# Editing a minibinder against a DUF2642 domain-containing protein

The target is a DUF2642 domain-containing protein from Bacillaceae.

Target sequence: MFFCCYRRYVEKIKHLLFSNRFAEFIQENTKKAVEEVVYSDTFKEYVINIIKEFQESPFKEIAEQYIGKEVVIETTAGPLEGVVIFVGDDYLELVESPTSTVLLPFTSIVTIQSA

Starting binder sequence: SPYIDKTVRIILPKQGILTFKIRYRLEGDEVLLDINTYDENGNYLQEIELTMERPKDEDEIDRIIAKGLLKFAMKNGSPPEVLAKSFSAADFLQ

The predicted pose of the binder on its target:
Amino acid sequence: MFFCCYRRYVEKIKHLLFSNRFAEFIQENTKKAVEEVVYSDTFKEYVINIIKEFQESPFKEIAEQYIGKEVVIETTAGPLEGVVIFVGDDYLELVESPTSTVLLPFTSIVTIQSA
Amino acid sequence: SPYIDKTVRIILPKQGILTFKIRYRLEGDEVLLDINTYDENGNYLQEIELTMERPKDEDEIDRIIAKGLLKFAMKNGSPPEVLAKSFSAADFLQ
């Protein structure tokens, strides 16, 4: 008698676990949970902060050594020549001529050399 | 107050070179700015007229303008229209 009740419970559990309705329920709720995380503001901030942590700006300390000096800078848009007059946290200012200043983000710099 | 003229070029990693011809003057507690933007080939793109709060240290005006132009150019990649809509001295003082 006890074997019959136990076996019936096991077969009901098996039917539930292998049912298409249960599979669809799991798939739908898993999709919703993943979407809630991926589109959350918390996840967006987490990804942005990781990107910021892996951004290095080796050029700030290097460029600071050239303040007041004539340099040749290889950039993503070709070579430039001028005097470094200012080095900020993420860019530098280069004077090409008395009337022309170039703002050069470190992300646009390939190399800096003395002229 | 006489006008002060400056030329600033910004080299963007994806968008190339933008040229800004800036004319400004001091008027009371404000700086009146006229910014003409050109592409890498010298083609005229846009004129923008703006005002900003006059800084306490007038020697910082050129740096404030430069930093503001750079922030907007890098954020949007299309500086003239976005710069005009979003330009404020508060953005430069951050």

All structures and outcomes here are computed predictions, and none has been tested by experiment.

## The binder's first helix and first strand

Q: Round 1 makes the edits L70→F and K71→R in the starting binder. Would you keep the variant or drop it?

A: Keep it; predicted binding improves. In the binder's first helix, L70 rests against target Y91 and P105. The larger F70 also reaches target D90 and L103, so its ring plausibly covers this patch better. Binder position 71 makes no lasting contact before or after, though the edits are not tested separately. Elsewhere, the binder's first strand gains hydrogen bonds, while its R63 loses a salt bridge to target E93. This variant becomes the parent, the best design so far, on which new edits are made.

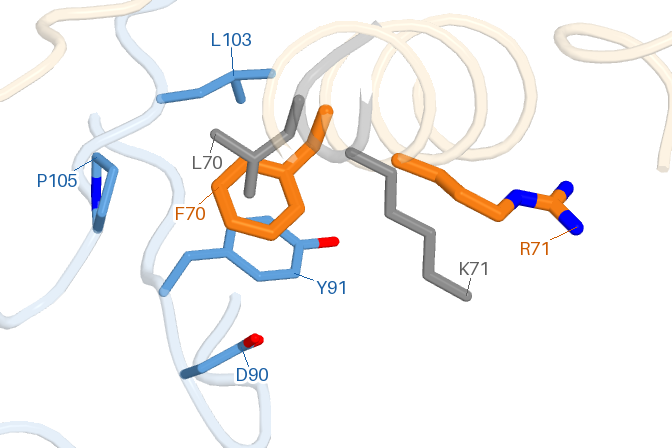
L70→F and K71→R beside target D90, Y91, L103 and P105, with old side chains gray, new ones orange and target residues blue. These views use one predicted model apiece and draw its polar contacts as dashes; a bond that most other predictions lack is treated as absent in the text.

Q: In round 2, would R9→S with I11→L be a gain or a loss for binding?

A: A large predicted loss. Both positions lie in the binder's first strand, which pairs backbone to backbone with target T101 and L103. The pairing survives, but serine gives up the salt bridge to target E96 and the contact with target V102. Leucine shifts from target L80 and V102 toward T75, and the backbone hydrogen bond to target S108 disappears. Strand pairing alone appears insufficient.

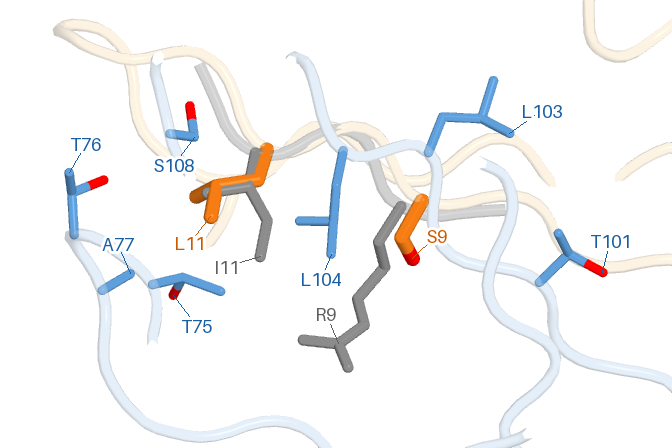
R9→S and I11→L near target T75, A77, T101, L103, L104 and S108.

Q: Do the round 3 edits, P13→D and A66→S, strengthen binding?

A: No, modelled binding gets weaker. In the loop after the strand, binder P13 leans on target T107; aspartate trades that for a backbone hydrogen bond to target S108. Binder S66 touches target L103 as alanine does. Losing proline's packing and rigidity may be the cost.

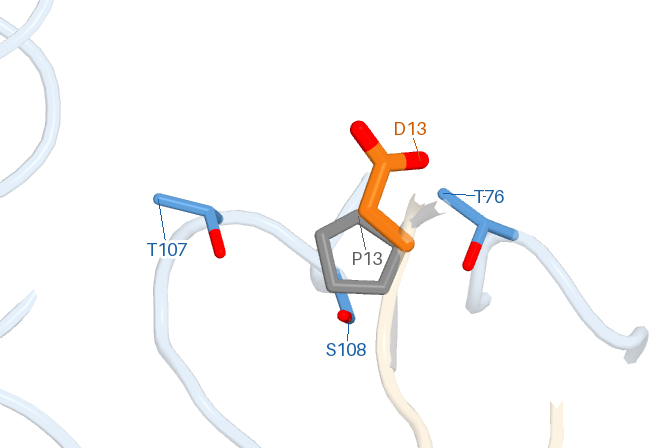
P13→D with target T76, T107 and S108.

## The strand's ends and the patch around target L103

Q: Can the round 4 variant, K6→H with M74→A, out-bind the parent?

A: No, it is predicted to fall far short. Binder K6 hydrogen-bonds to the backbone of target P98, whereas histidine bonds to target T99 and T101 and lies against S100. In the helix, alanine removes a faint contact with target P105. These contacts do not readily explain so large a drop.

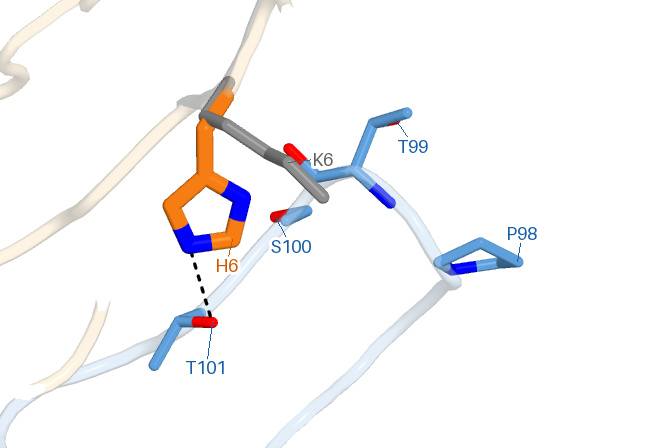
K6→H beside target P98, T99, S100 and T101.

Q: Would you keep or drop the round 5 variant, F70→L with D91→E?

A: Drop it; computed binding suffers. Leucine retains target Y91 and P105 but no longer reaches D90 or L103. Binder position 91, in the third helix, has no stable contact either way. With binder R71 still present, this suggests that the ring matters in round 1.

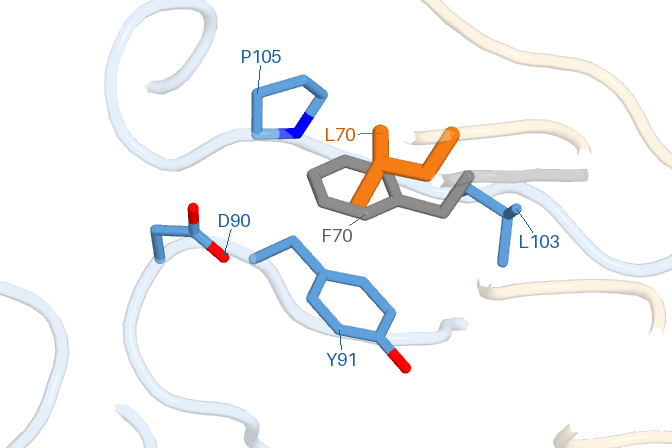
F70→L against target D90, Y91, L103 and P105.

Q: In round 6, would I10→S with R63→Y be a gain or a loss?

A: A heavy loss in predicted binding. In the parent, I10 sits against target L103, and R63 in the helix only grazes target E93. The variant cannot be placed reliably on the target, so its contacts are unknown. A small polar serine may undermine the hydrophobic patch, but the tyrosine could also be responsible.

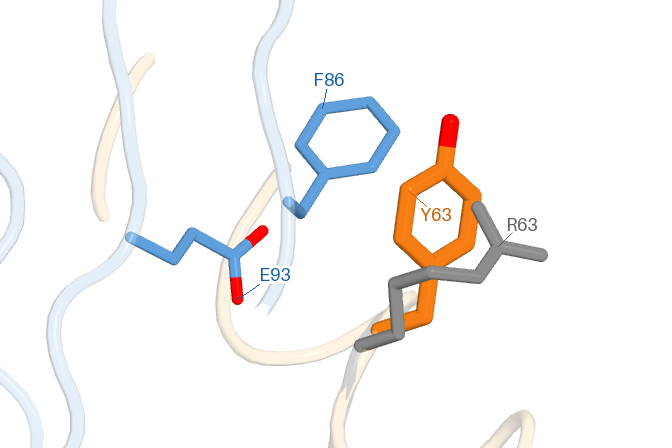
R63→Y, laid onto the parent's pose, near target F86 and E93.

Q: Do K6→H and L12→P strengthen binding in round 7?

A: No, expected binding gets much weaker. Histidine loses the bond to target P98, and proline ends light loop contacts with target T76 and S108. Binder V8 and I10 also come away from target L103, and binder I11 from target L80. Proline restricts the backbone and may distort the neighbouring strand, although K6→H also features in the large loss of round 4.

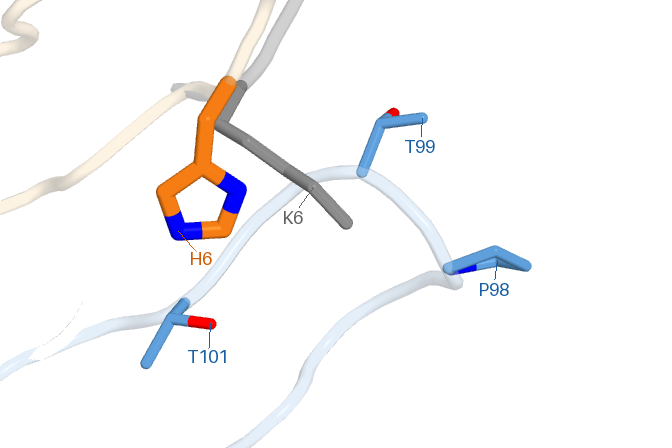
K6→H with target P98, T99 and T101.

## Target Y91 and the paired strands

Q: Can the round 8 variant, I17→T with K67→E, out-bind the parent?

A: Yes, it is predicted to, and it becomes the parent. Binder K67 only brushes target Y91, while glutamate lies against it and forms a hydrogen bond. Along the helix, binder R63 now bonds to target Y91 and regains its salt bridge to E93, and binder R71 pairs with target D90. In the second strand, threonine loosens the contact with target A77. The polar network is the likelier source of the gain, though neither edit is isolated.

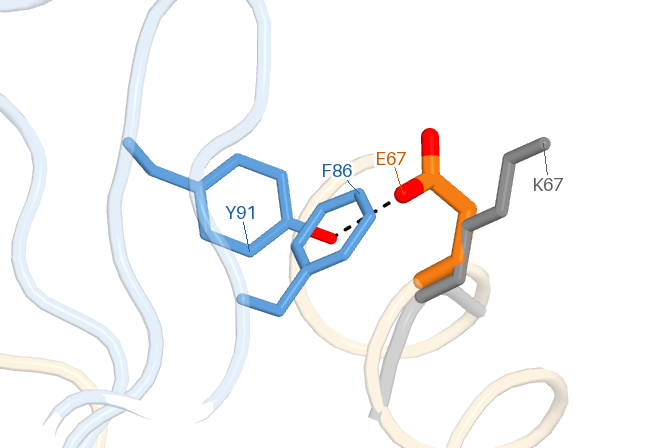
K67→E beside target F86 and Y91.

Q: Would you keep or drop the round 9 variant, T7→F with R63→A?

A: Drop it; predicted binding suffers badly. Binder position 7 keeps its backbone hydrogen bonds to target T99 and T101. Alanine, however, is too short to replace arginine's packing against target F86, hydrogen bond to Y91 and salt bridge to E93. Those losses probably account for much of the damage.

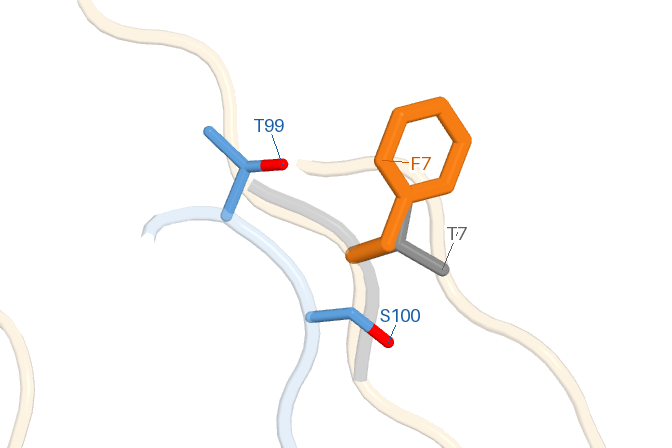
T7→F next to target T99 and S100.

Q: In round 10, would K6→R with I11→L be a gain or a loss?

A: A loss in modelled binding. Arginine keeps the charge but not the hydrogen bond to target P98. Leucine holds the backbone bonds yet leaves target A77, L80 and V102, touching T75 and L104. As in round 2, isoleucine's branching seems to fit this hydrophobic surface better, despite their equal size.

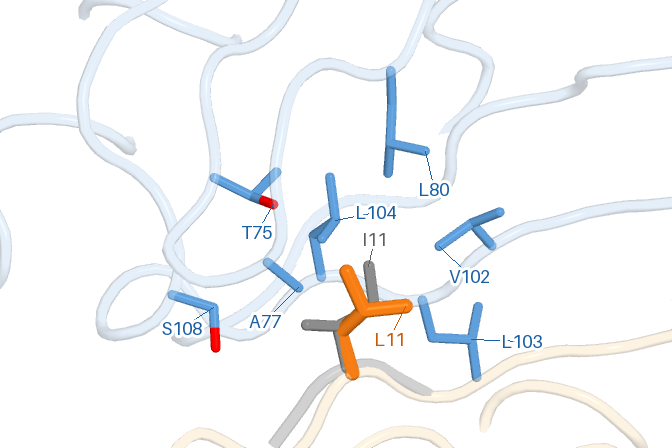
I11→L among target T75, A77, L80, V102 and L104.

Q: Do I10→V and F70→E strengthen binding in round 11?

A: No, computed binding gets far weaker. The parent's I10 and F70 both touch target L103, and the variant has no trustworthy bound arrangement to compare. Valine trims hydrophobic surface, while glutamate would put a negative charge on a largely nonpolar patch beside target D90. Either could contribute.

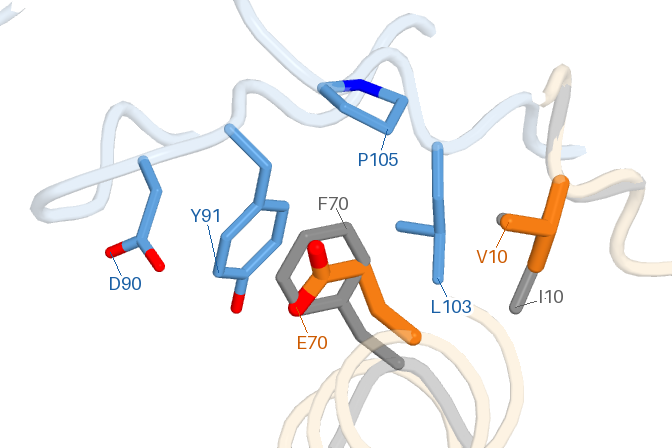
I10→V and F70→E with target D90, Y91, L103 and P105.

Q: Can the round 12 variant, K6→A with L12→G, out-bind the parent?

A: No, its predicted binding falls far short. Alanine cannot make lysine's bond to target P98, and binder I11 slips off target A77. Glycine, like leucine, only skims target P105 and S108. The contact changes are modest, so a more flexible binder loop may be part of the cause.

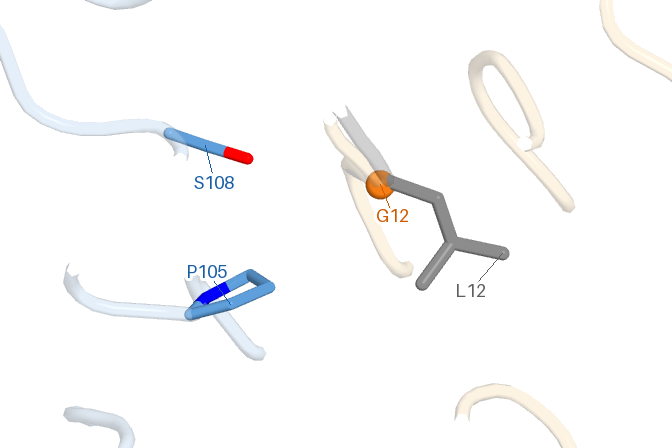
L12→G near target P105 and S108.

## Target E93 and the hydrophobic patches

Q: Would you keep or drop the round 13 variant, A66→S with F87→Y?

A: Keep it as the new parent; modelled binding improves. Serine stays against target L103 and adds a hydrogen bond to target E93. Binder position 87, in a loop, makes no lasting contact, and binder K6 loses its bond to target P98. A66→S also appears in round 3, where it accompanies P13→D and makes no such bond to E93. The network formed in round 8 may now help position it.

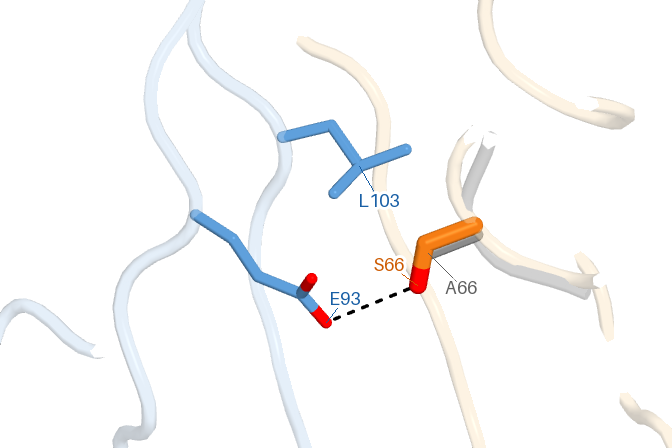
A66→S beside target E93 and L103.

Q: In round 14, would D5→N with I11→F be a gain or a loss?

A: A large predicted loss. Binder position 5 only grazes target T99 with either residue. Phenylalanine touches the same hydrophobic residues as isoleucine, but the backbone bond to target S108 goes, as does binder P13's contact with target T107. The bulky ring may push this end of the strand out of place.

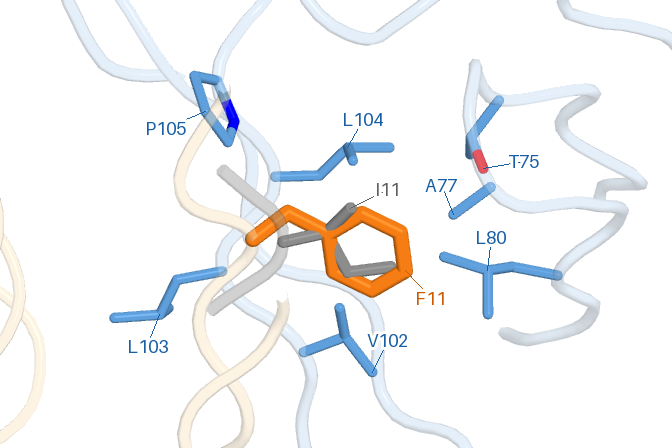
I11→F among target A77, L80, V102 and L104.

Q: Do S66→D and E67→Y strengthen binding in round 15?

A: No, binding is expected to get much weaker. Aspartate replaces the hydrogen bond to target E93 with a nearby like charge, which probably repels it. Tyrosine touches target Y91 without hydrogen-bonding to it. Binder R63 also loses its bond to that residue, and binder F70 leaves target L103.

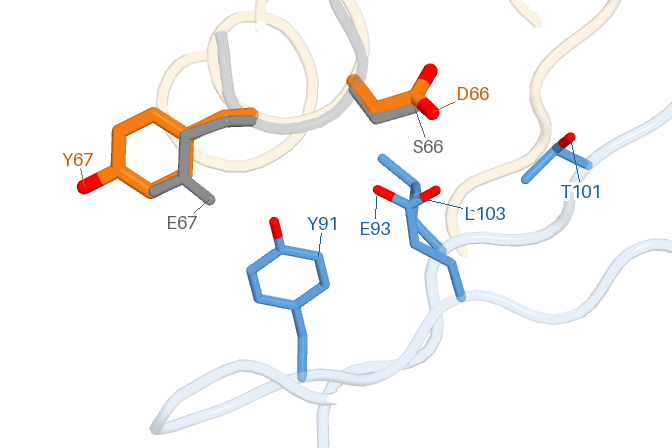
S66→D and E67→Y near target Y91, E93, T101 and L103.

Q: Can the round 16 variant, E67→Y with F70→L, out-bind the parent?

A: No, it falls far short in the prediction. Tyrosine again lacks the hydrogen bond to target Y91, and leucine again misses target D90 and L103. The bonds from binder R63 to target Y91 and from binder S66 to target E93 vanish too, suggesting that the helix contacts support one another.

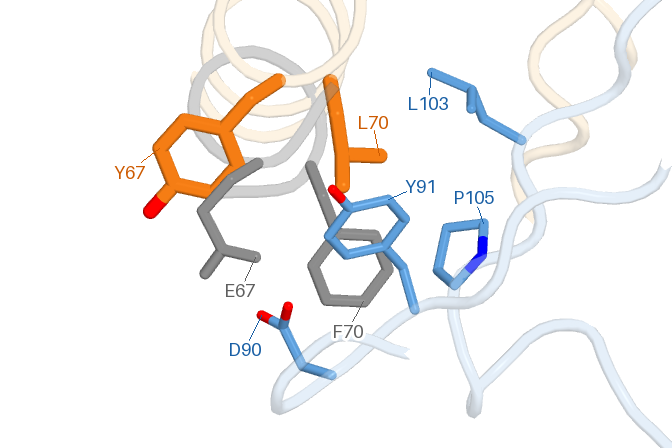
E67→Y and F70→L with target D90, Y91, L103 and P105.

## The whole interface

The best design is the round 13 variant, carrying I17→T, A66→S, K67→E, L70→F, K71→R and F87→Y. Its interface is confidently modelled, and it is predicted to bind far better than the start.

Final binder sequence: SPYIDKTVRIILPKQGTLTFKIRYRLEGDEVLLDINTYDENGNYLQEIELTMERPKDEDEIDRIISEGLFRFAMKNGSPPEVLAKSYSAADFLQ

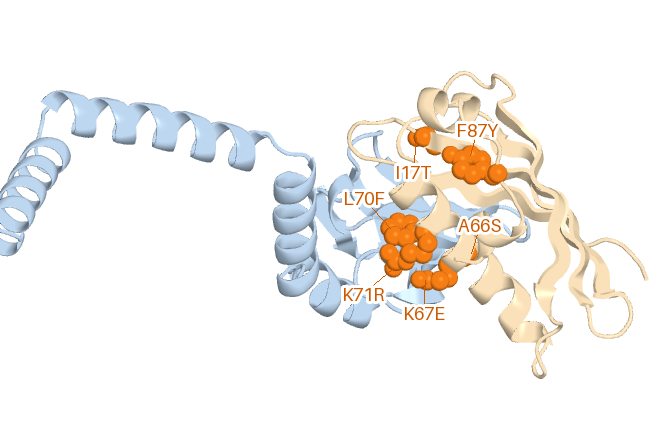
The final complex, with the target pale blue, the binder pale orange and side chains that differ from the start as orange spheres.

The predictions favor a binder strand whose backbone pairs with target T99, T101 and L103. On that strand, hydrophobic V8 and I10 cover target L103, positive R9 meets target E96, and β-branched I11 fits target A77, L80, V102 and L104. Just beyond, binder P13 rests on target T107.

On the binder's helix, they favor an aromatic F70 over target Y91, L103 and P105, flanked by polar partners: R63 and a small, uncharged S66 for target E93, E67 for target Y91, and R71 for target D90.

Because the edits come in pairs, individual blame is uncertain. Still, the predictions disfavor leucine or phenylalanine at binder position 11, acidic residues at 13, 66 or 70, leucine at 70, tyrosine at 67, and the tested replacements of binder K6, R9, I10, L12 and R63.